User: My target is ribosome-binding factor A, a bacterial protein that helps the small ribosomal subunit mature.

Target sequence: MEETNRQKKIGGLLQKDLADILQNSLRESGRTGILISVSKVRVTTDLSIAKAYVSIFPSKHQEEVIKEINENKSQIKHEMAQRTRHQLRKMPDLSFYVDDSLEYIDGIEKSIKGKEDPVANPDLLDKRKKS

Starting minibinder sequence: QNFFKGLSKEERRLYRIVLTQFRQYGRNPRALREFREYLEEFFRSNGEDGLSPAMKEFFKEVFKEIDEFMEQQ

Predicted starting complex, target first:
Amino acid sequence: MEETNRQKKIGGLLQKDLADILQNSLRESGRTGILISVSKVRVTTDLSIAKAYVSIFPSKHQEEVIKEINENKSQIKHEMAQRTRHQLRKMPDLSFYVDDSLEYIDGIEKSIKGKEDPVANPDLLDKRKKS
Amino acid sequence: QNFFKGLSKEERRLYRIVLTQFRQYGRNPRALREFREYLEEFFRSNGEDGLSPAMKEFFKEVFKEIDEFMEQQ
């Protein structure tokens, strides 16, 4: 079942600010050896709950970090509400899940390198033809 | 895509996180500056011993791209 345009818009809005909040929280707690991203945010049809899927490196920290994030979700919601107060009347409740996906991200790779990744496969022309 | 398939499972996770964050920051110089700082702190904490030569070169390119973009601003 595909999301509505409003769900997609809210999900995208939340994804951007959540990643920054989570990474900065790790930095402030002295956990500088951990990187985190929010790969997807899916909002329920009534817009009351936002499910955030979080990627964490190194993987040995996944359980500890996701538990800590969920324990602090009320504070994270408060910070998100402040950042989004001009775009959202009501901030959804947050729930955080580990995203352990290893899927290839072709479009994002090109955005970083412009054209091609010089340390990638020597057959770079095949990647260009597929895009 | 063949580069990605040649990475270990843990390297794929790191690679995906870095690319995801770079996409989210786009062309925002302030956000990219902060992202660069997070990466530097990450390297100071972990060192380079756990990264393949390919991933080390990948990160060198990431830093180069960020620095070039910020210099153009």

Where does the binder sit?

Advisor: Its second and third helices cover the target strands carrying Leu35, Ser37 and Phe57, along with neighboring helices and loops. All structures here are modeled, so every effect on binding is a prediction rather than a measurement.

User: I'll name swaps in the binder and the target residues they touch, comparing each variant with the parent sequence, the best so far. Take Gln1 to Leu, Ile17 to Met and Gln24 to His. Gln1 touches Tyr104, Gln24 touches Gln15, and Ile17 rests on Leu35, Ile36, Ser37, Ser55, Ile56 and Phe57.

Advisor: This variant underperforms in silico. Met17 and His24 keep the same partners, but Leu1 loses Tyr104 and the binder shifts. No single swap can be blamed.

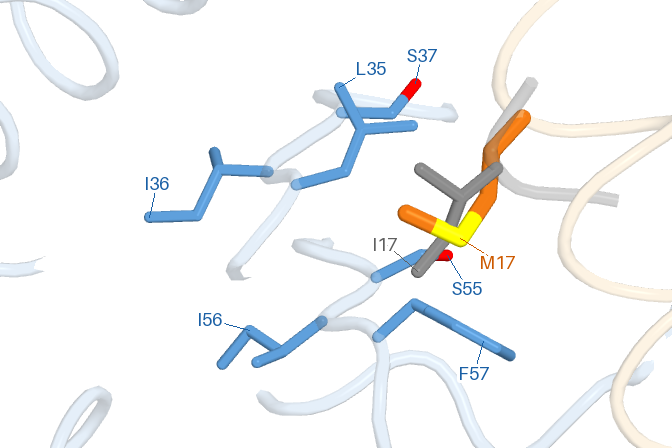
Ile17 to Met, old side chain gray and new orange, with target residues including Leu35 and Phe57 in blue. Throughout, dashed lines are the polar contacts of just the one model drawn; the text follows the consensus of the predictions, so the two can differ.

User: What about Phe3 to Trp, in the first helix? Phe3 grazes Glu109.

Advisor: Predicted affinity is about unchanged, so the parent sequence stays. Trp3 reaches target Ile112, apparently to little benefit.

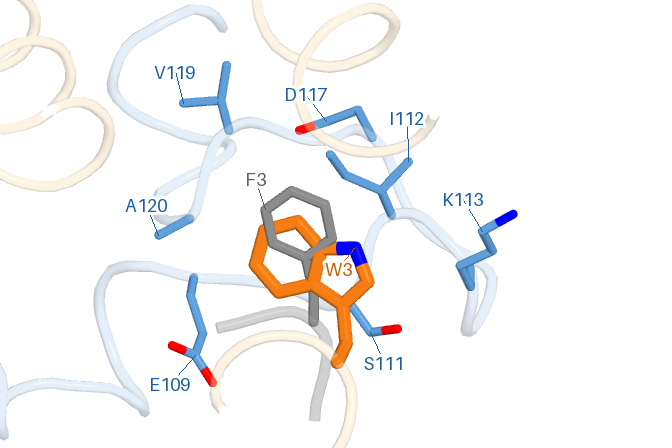
Phe3 to Trp near target Glu109, Ile112 and Val119.

User: And Phe42 to Tyr, in the third helix? Phe42 lies against Gly33, Leu35 and Phe57, with a backbone hydrogen bond to Thr32.

Advisor: The swap is computed to be unfavorable. The ring keeps its neighbors, but the binder moves and the backbone bond disappears. The added hydroxyl may be hard to accommodate beside this loop.

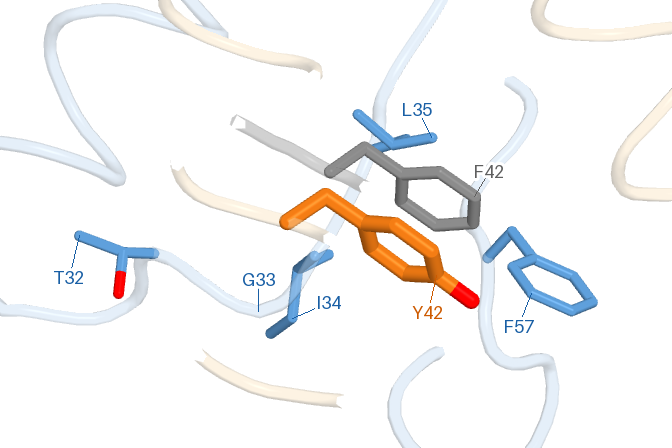
Phe42 to Tyr beside target Thr32, Gly33, Leu35 and Phe57.

User: How does Ala31 to Met fare? Ala31, also in the third helix, has no stable contact.

Advisor: It outperforms in silico and joins the parent sequence. Met31 brushes target Lys16, Asp17 and Arg83, so its longer side chain probably reaches surface that alanine cannot.

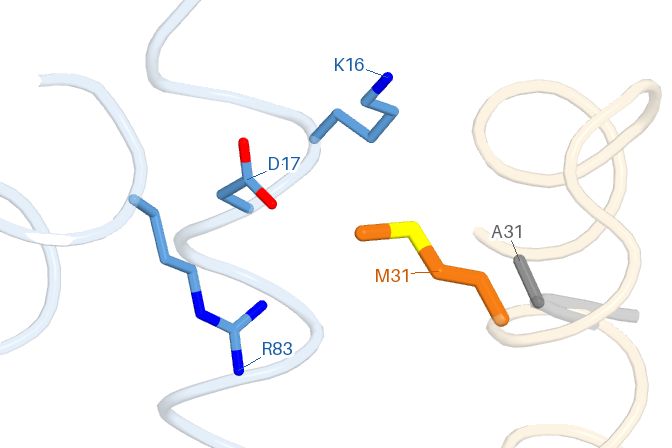
Ala31 to Met near target Lys16, Asp17 and Arg83.

User: Consider Tyr38 to Phe, Glu41 to Asp and Phe58 to Leu. Tyr38 contacts Gln23 and Arg27, Glu41 touches Thr32 and forms a salt bridge with Arg27, and Phe58 skims Ile112.

Advisor: Together they are expected to reduce affinity greatly. Phe38 adds target Asn24 and Leu58 grazes Val119, but Asp41 loses the salt bridge. That loss may contribute, though the swaps are not separated here.

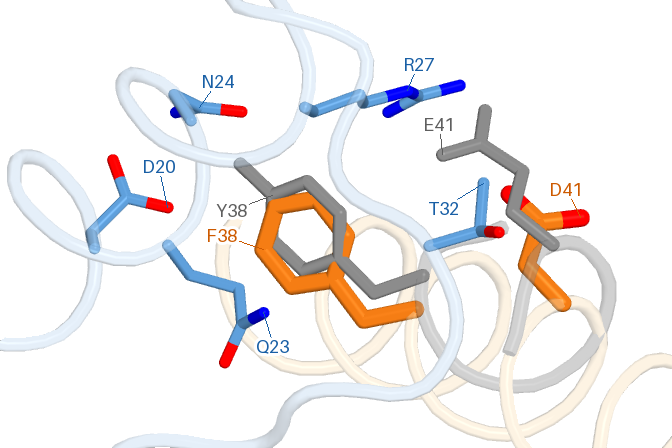
Tyr38 to Phe and Glu41 to Asp near target Gln23, Arg27 and Thr32.

User: What of Leu19 to Tyr, Gln24 to Trp and Tyr25 to Arg, in the second helix? Leu19 meets Ile108 and Ile112, Gln24 lightly touches the Gln15 area, and Tyr25 contacts Asp20 and bonds to its backbone.

Advisor: The set is computed to be roughly neutral and is not kept. The binder shifts, with Tyr19 on target Ile108 and Leu124, Trp24 on Gln15 and Lys16, and Arg25 in a salt bridge with Asp20. Gains and losses may cancel.

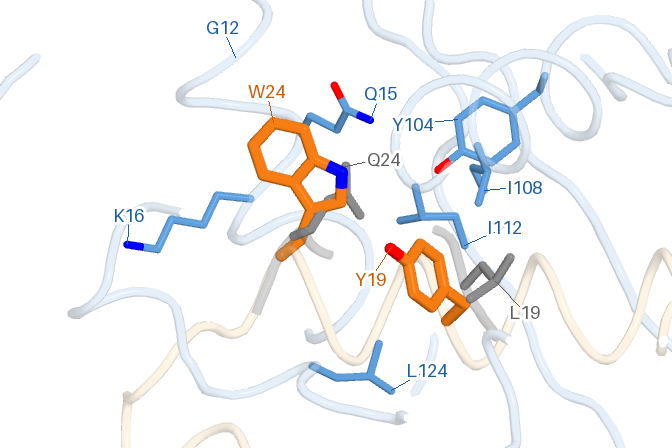
Leu19 to Tyr and Gln24 to Trp with target Gln15, Lys16, Ile108 and Leu124.

User: And Asn2 to Tyr, Phe3 to Tyr and Ile17 to Thr? Only Ile17, on the strands, has steady contacts.

Advisor: This variant underperforms badly in silico. Tyr2 reaches target Ile112 and Tyr3 stays free. Thr17 hydrogen-bonds to Ser55 but gives up Ser37, Ile56 and Phe57. Lost nonpolar packing is a plausible cause, though not an isolated one.

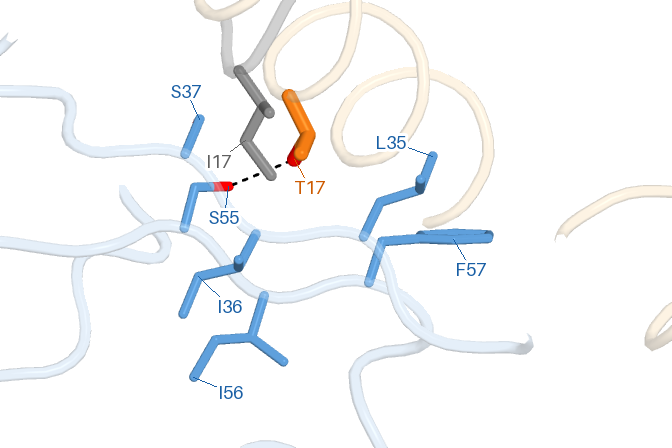
Ile17 to Thr with target Leu35, Ile36, Ser55 and Phe57.

User: What does Ile17 to Lys do alone, on that same patch?

Advisor: It is expected to reduce affinity sharply. The binder cannot be placed reliably, so its new contacts are unknown. Burying a charge against target Leu35 and Phe57 is probably costly.

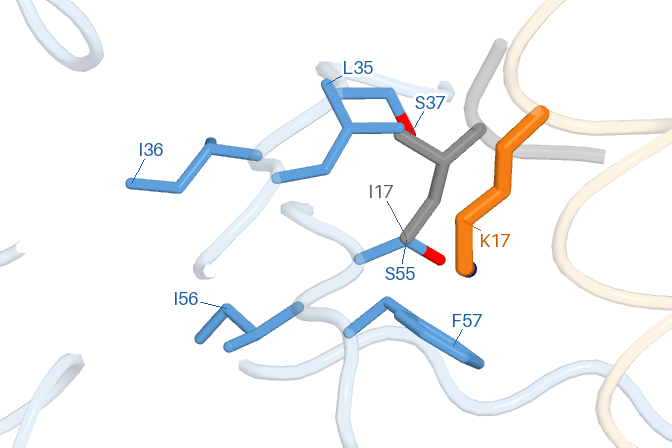
Ile17 to Lys with target Leu35, Ser37 and Phe57.

User: How about Phe58 to Arg, in the fourth helix? Phe58 only just reaches Ile112.

Advisor: The swap is computed to be unfavorable. Arg58 forms a salt bridge with target Glu109 but sits near the positive Lys113, and binder Glu41 loses its bridge to Arg27. Those costs may outweigh the new pairing.

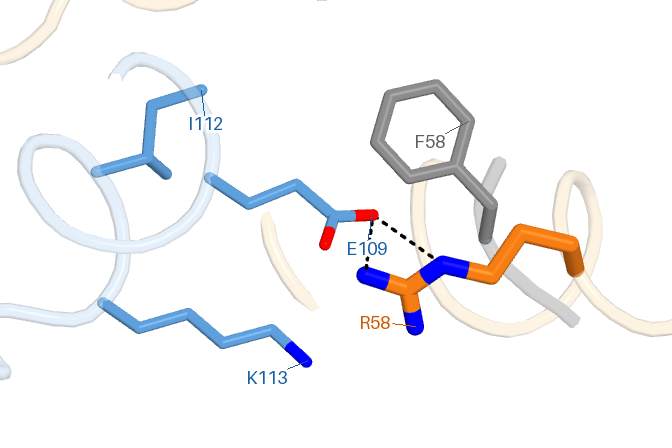
Phe58 to Arg near target Glu109, Ile112 and Lys113.

User: And Leu14 to Tyr? Leu14, in the second helix, leans on Phe57.

Advisor: It underperforms by a wide margin in silico. Tyr14 touches target Leu35 as well as Phe57, but the binder moves and its Leu19 leaves Ile112. The ring may be too bulky for this spot.

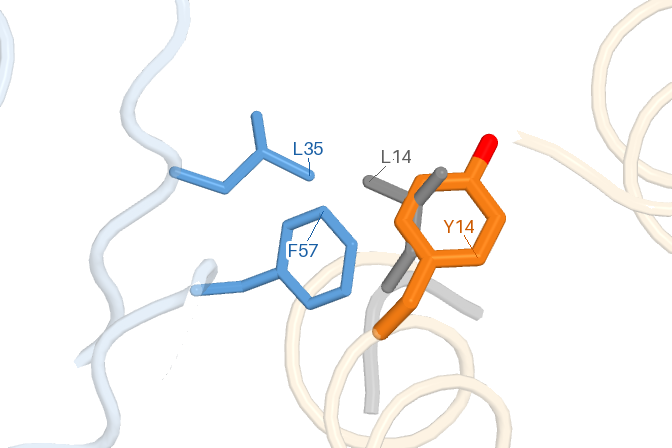
Leu14 to Tyr against target Leu35 and Phe57.

User: Take Ile17 to Tyr, Glu41 to Gln and Asn46 to Arg. Ile17 covers the strands, Glu41 meets Arg27 and Thr32, and Asn46 bonds to the Gly33 backbone.

Advisor: The combination is computed to be strongly unfavorable, and no trustworthy arrangement of the complex emerges. Crowding at position 17 is a reasonable suspicion, but the other swaps could matter too.

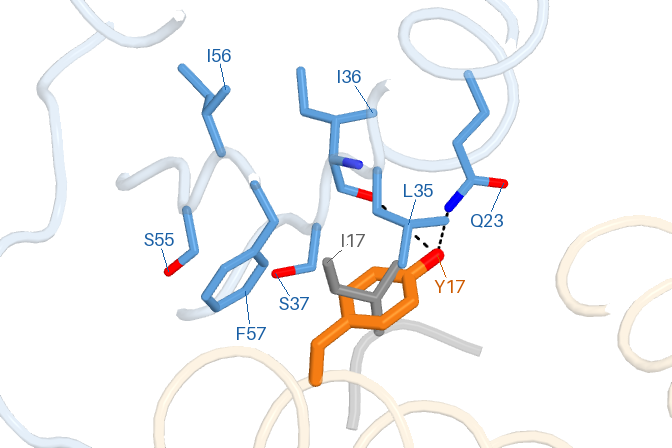
Ile17 to Tyr with target Gln23, Leu35 and Phe57.

User: What about Gln24 to Leu? Gln24 sits loosely by Gln15, Lys16, Ala19 and Val38.

Advisor: This swap is expected to enhance affinity and is carried forward. Leu24 settles against target Gln15 and Lys16, while binder Gln21 moves its hydrogen bond from the Ile36 backbone to that of Val38. Leucine likely suits the carbon stems of those polar side chains.

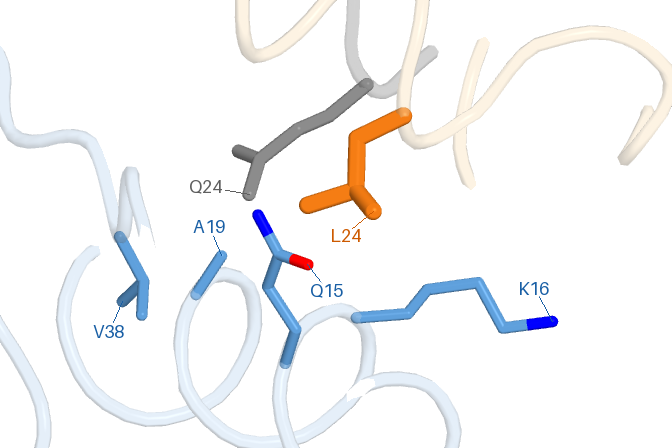
Gln24 to Leu among target Gln15, Lys16, Ala19 and Val38.

User: And Lys56 to Gln? Lys56, in the fourth helix, has no lasting partner.

Advisor: It performs about equally in silico and is left out. Gln56 also stays clear of the target, which probably explains the result.

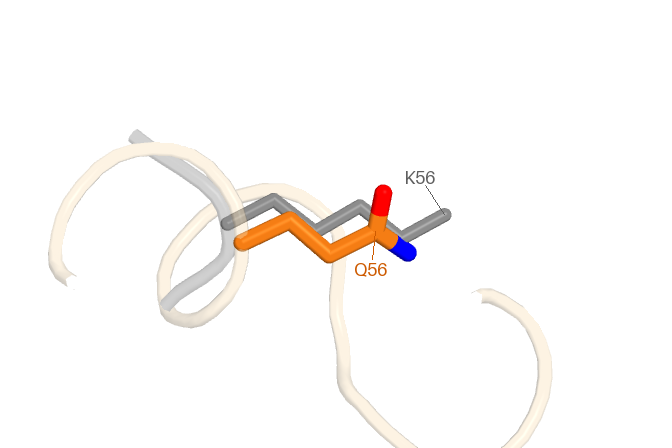
Lys56 to Gln, the old binder overlaid on the new pose, with no target residue close enough to draw.

User: What does Glu41 to Asp do by itself? Glu41 pairs with Arg27 and touches Thr32.

Advisor: It is computed to be about neutral, so Glu41 stays. Asp41 keeps both the salt bridge and the Thr32 contact. The shorter acid alone therefore seems not to explain the large predicted loss when positions 38 and 58 change with it.

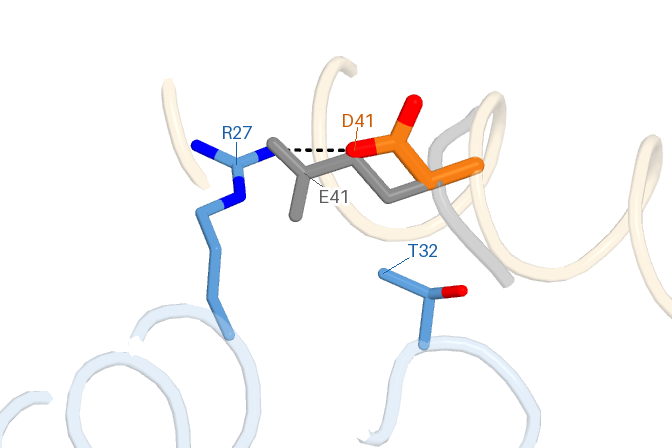
Glu41 to Asp by target Arg27 and Thr32, the old binder overlaid on the new pose.

User: Consider Arg13 to Lys, Gly26 to Ala and Asn46 to Tyr. Arg13 contacts Phe57 and Ser59 and bonds to Gln62, Gly26 has no steady partner, and Asn46 bonds to the Gly33 backbone.

Advisor: This variant outperforms in silico and becomes the parent sequence. Lys13 hydrogen-bonds to target Ser59, Gln62 and the Ile56 backbone, while Tyr46 lies against Phe57 and Pro58. Ala26 makes no stable contact, though alanine generally steadies a helix more than glycine does. Any of these could contribute.

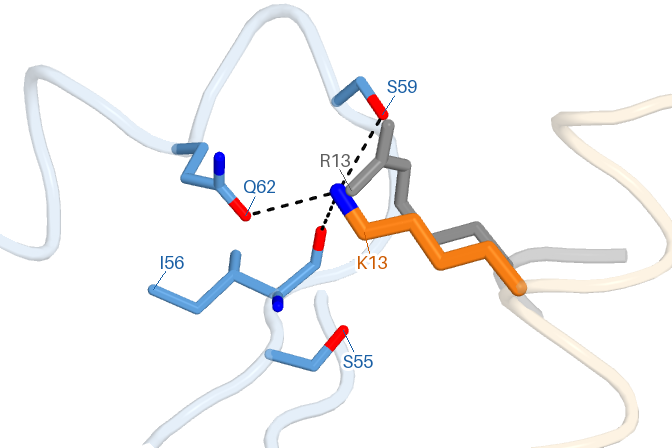
Arg13 to Lys by target Ile56, Ser59 and Gln62, the old binder overlaid on the new pose.

User: How about Leu19 to Phe? In this parent sequence, Leu19 touches Ile112.

Advisor: That is expected to reduce affinity. Phe19 finds no steady partner and the binder shifts, suggesting that the rigid ring fits less well here than leucine.

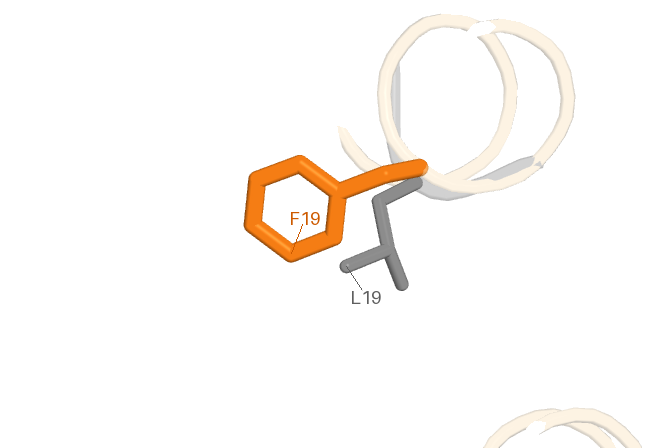
Leu19 to Phe, the old binder overlaid on the new pose, with no target residue near enough to show.

User: And Leu14 to Tyr in the current background? Leu14 still rests on Phe57.

Advisor: It underperforms in silico again. Tyr14 adds target Leu35, but the binder moves, its Leu39 losing Leu35 and its Tyr46 losing Phe57. The larger ring seems to gain contact at its neighbors' expense.

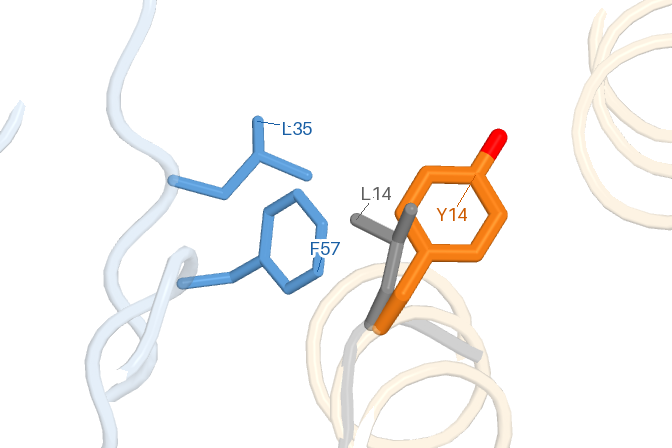
Leu14 to Tyr by target Leu35 and Phe57, the old binder overlaid on the new pose.

User: What about Tyr15 to Met? Tyr15 lies on Ile105 and hydrogen-bonds to Glu109.

Advisor: Expected affinity hardly changes, and Tyr15 stays. Met15 lacks the hydrogen bond and only brushes Ile105, so the contacts do not explain this tolerance.

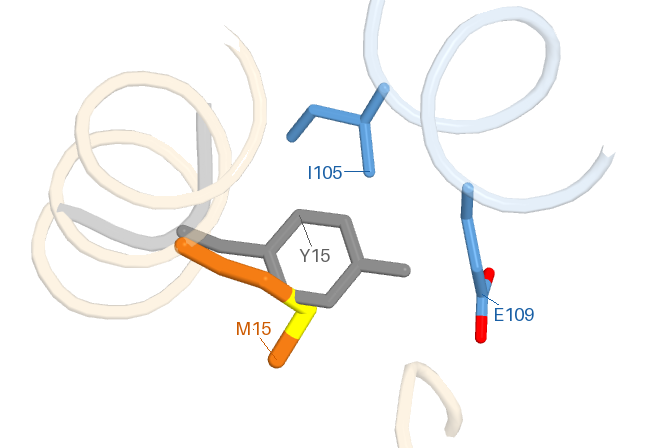
Tyr15 to Met near target Ile105 and Glu109.

User: Take Leu24 to Met, Arg30 to Tyr and Glu61 to Gln. Leu24 contacts Gln15 and Lys16, Arg30 forms a salt bridge with Asp20 near the like-charged Arg83, and Glu61 has no steady partner.

Advisor: The set is computed to be unfavorable. Met24 keeps the same neighbors, neither Tyr30 nor Gln61 engages the target, and the binder shifts. Losing the bridge to Asp20 may matter, but it is not tested alone.

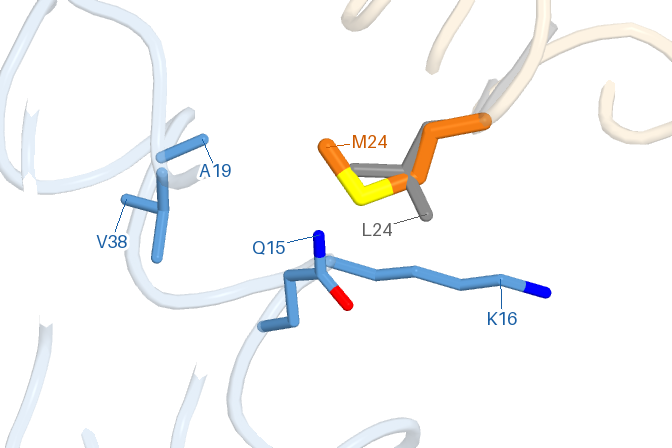
Leu24 to Met by target Gln15, Lys16, Ala19 and Val38, the old binder overlaid on the new pose.

User: Which design comes out best overall?

Advisor: The one combining Ala31 to Met, Gln24 to Leu, Arg13 to Lys, Gly26 to Ala and Asn46 to Tyr. It far outperforms the start in silico, and its interface is predicted with confidence.

Its sequence: QNFFKGLSKEERKLYRIVLTQFRLYARNPRMLREFREYLEEFFRSYGEDGLSPAMKEFFKEVFKEIDEFMEQQ

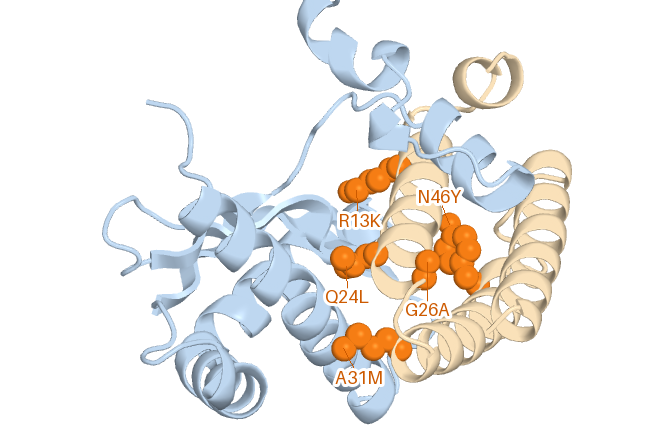
The final complex, target pale blue and binder pale orange, with side chains that differ from the start as orange spheres.

User: What does this target want from a binder?

Advisor: The predictions favor a closely fitted nonpolar cluster over target Leu35 and Phe57, built from binder Leu14, Ile17 and Phe42. Tyrosine at 14 or 42 and lysine at 17 are each computed to be unfavorable, as is every combination that replaces Ile17.

Beside that cluster, they favor nonpolar reach toward the target helix around Lys16, supplied by binder Leu24 and Met31, and leucine over phenylalanine at 19. Binder Lys13, Ala26 and Tyr46 are favored as a group, bringing hydrogen bonds around target Ser59 and a ring against Phe57 and Pro58. Either acid at binder position 41 can pair with target Arg27, and the single swaps at 3, 15 and 56 make little predicted difference.

The models argue against burying charge in the cluster, adding bulk that displaces the binder, and gaining a salt bridge beside a like charge at the cost of an existing one.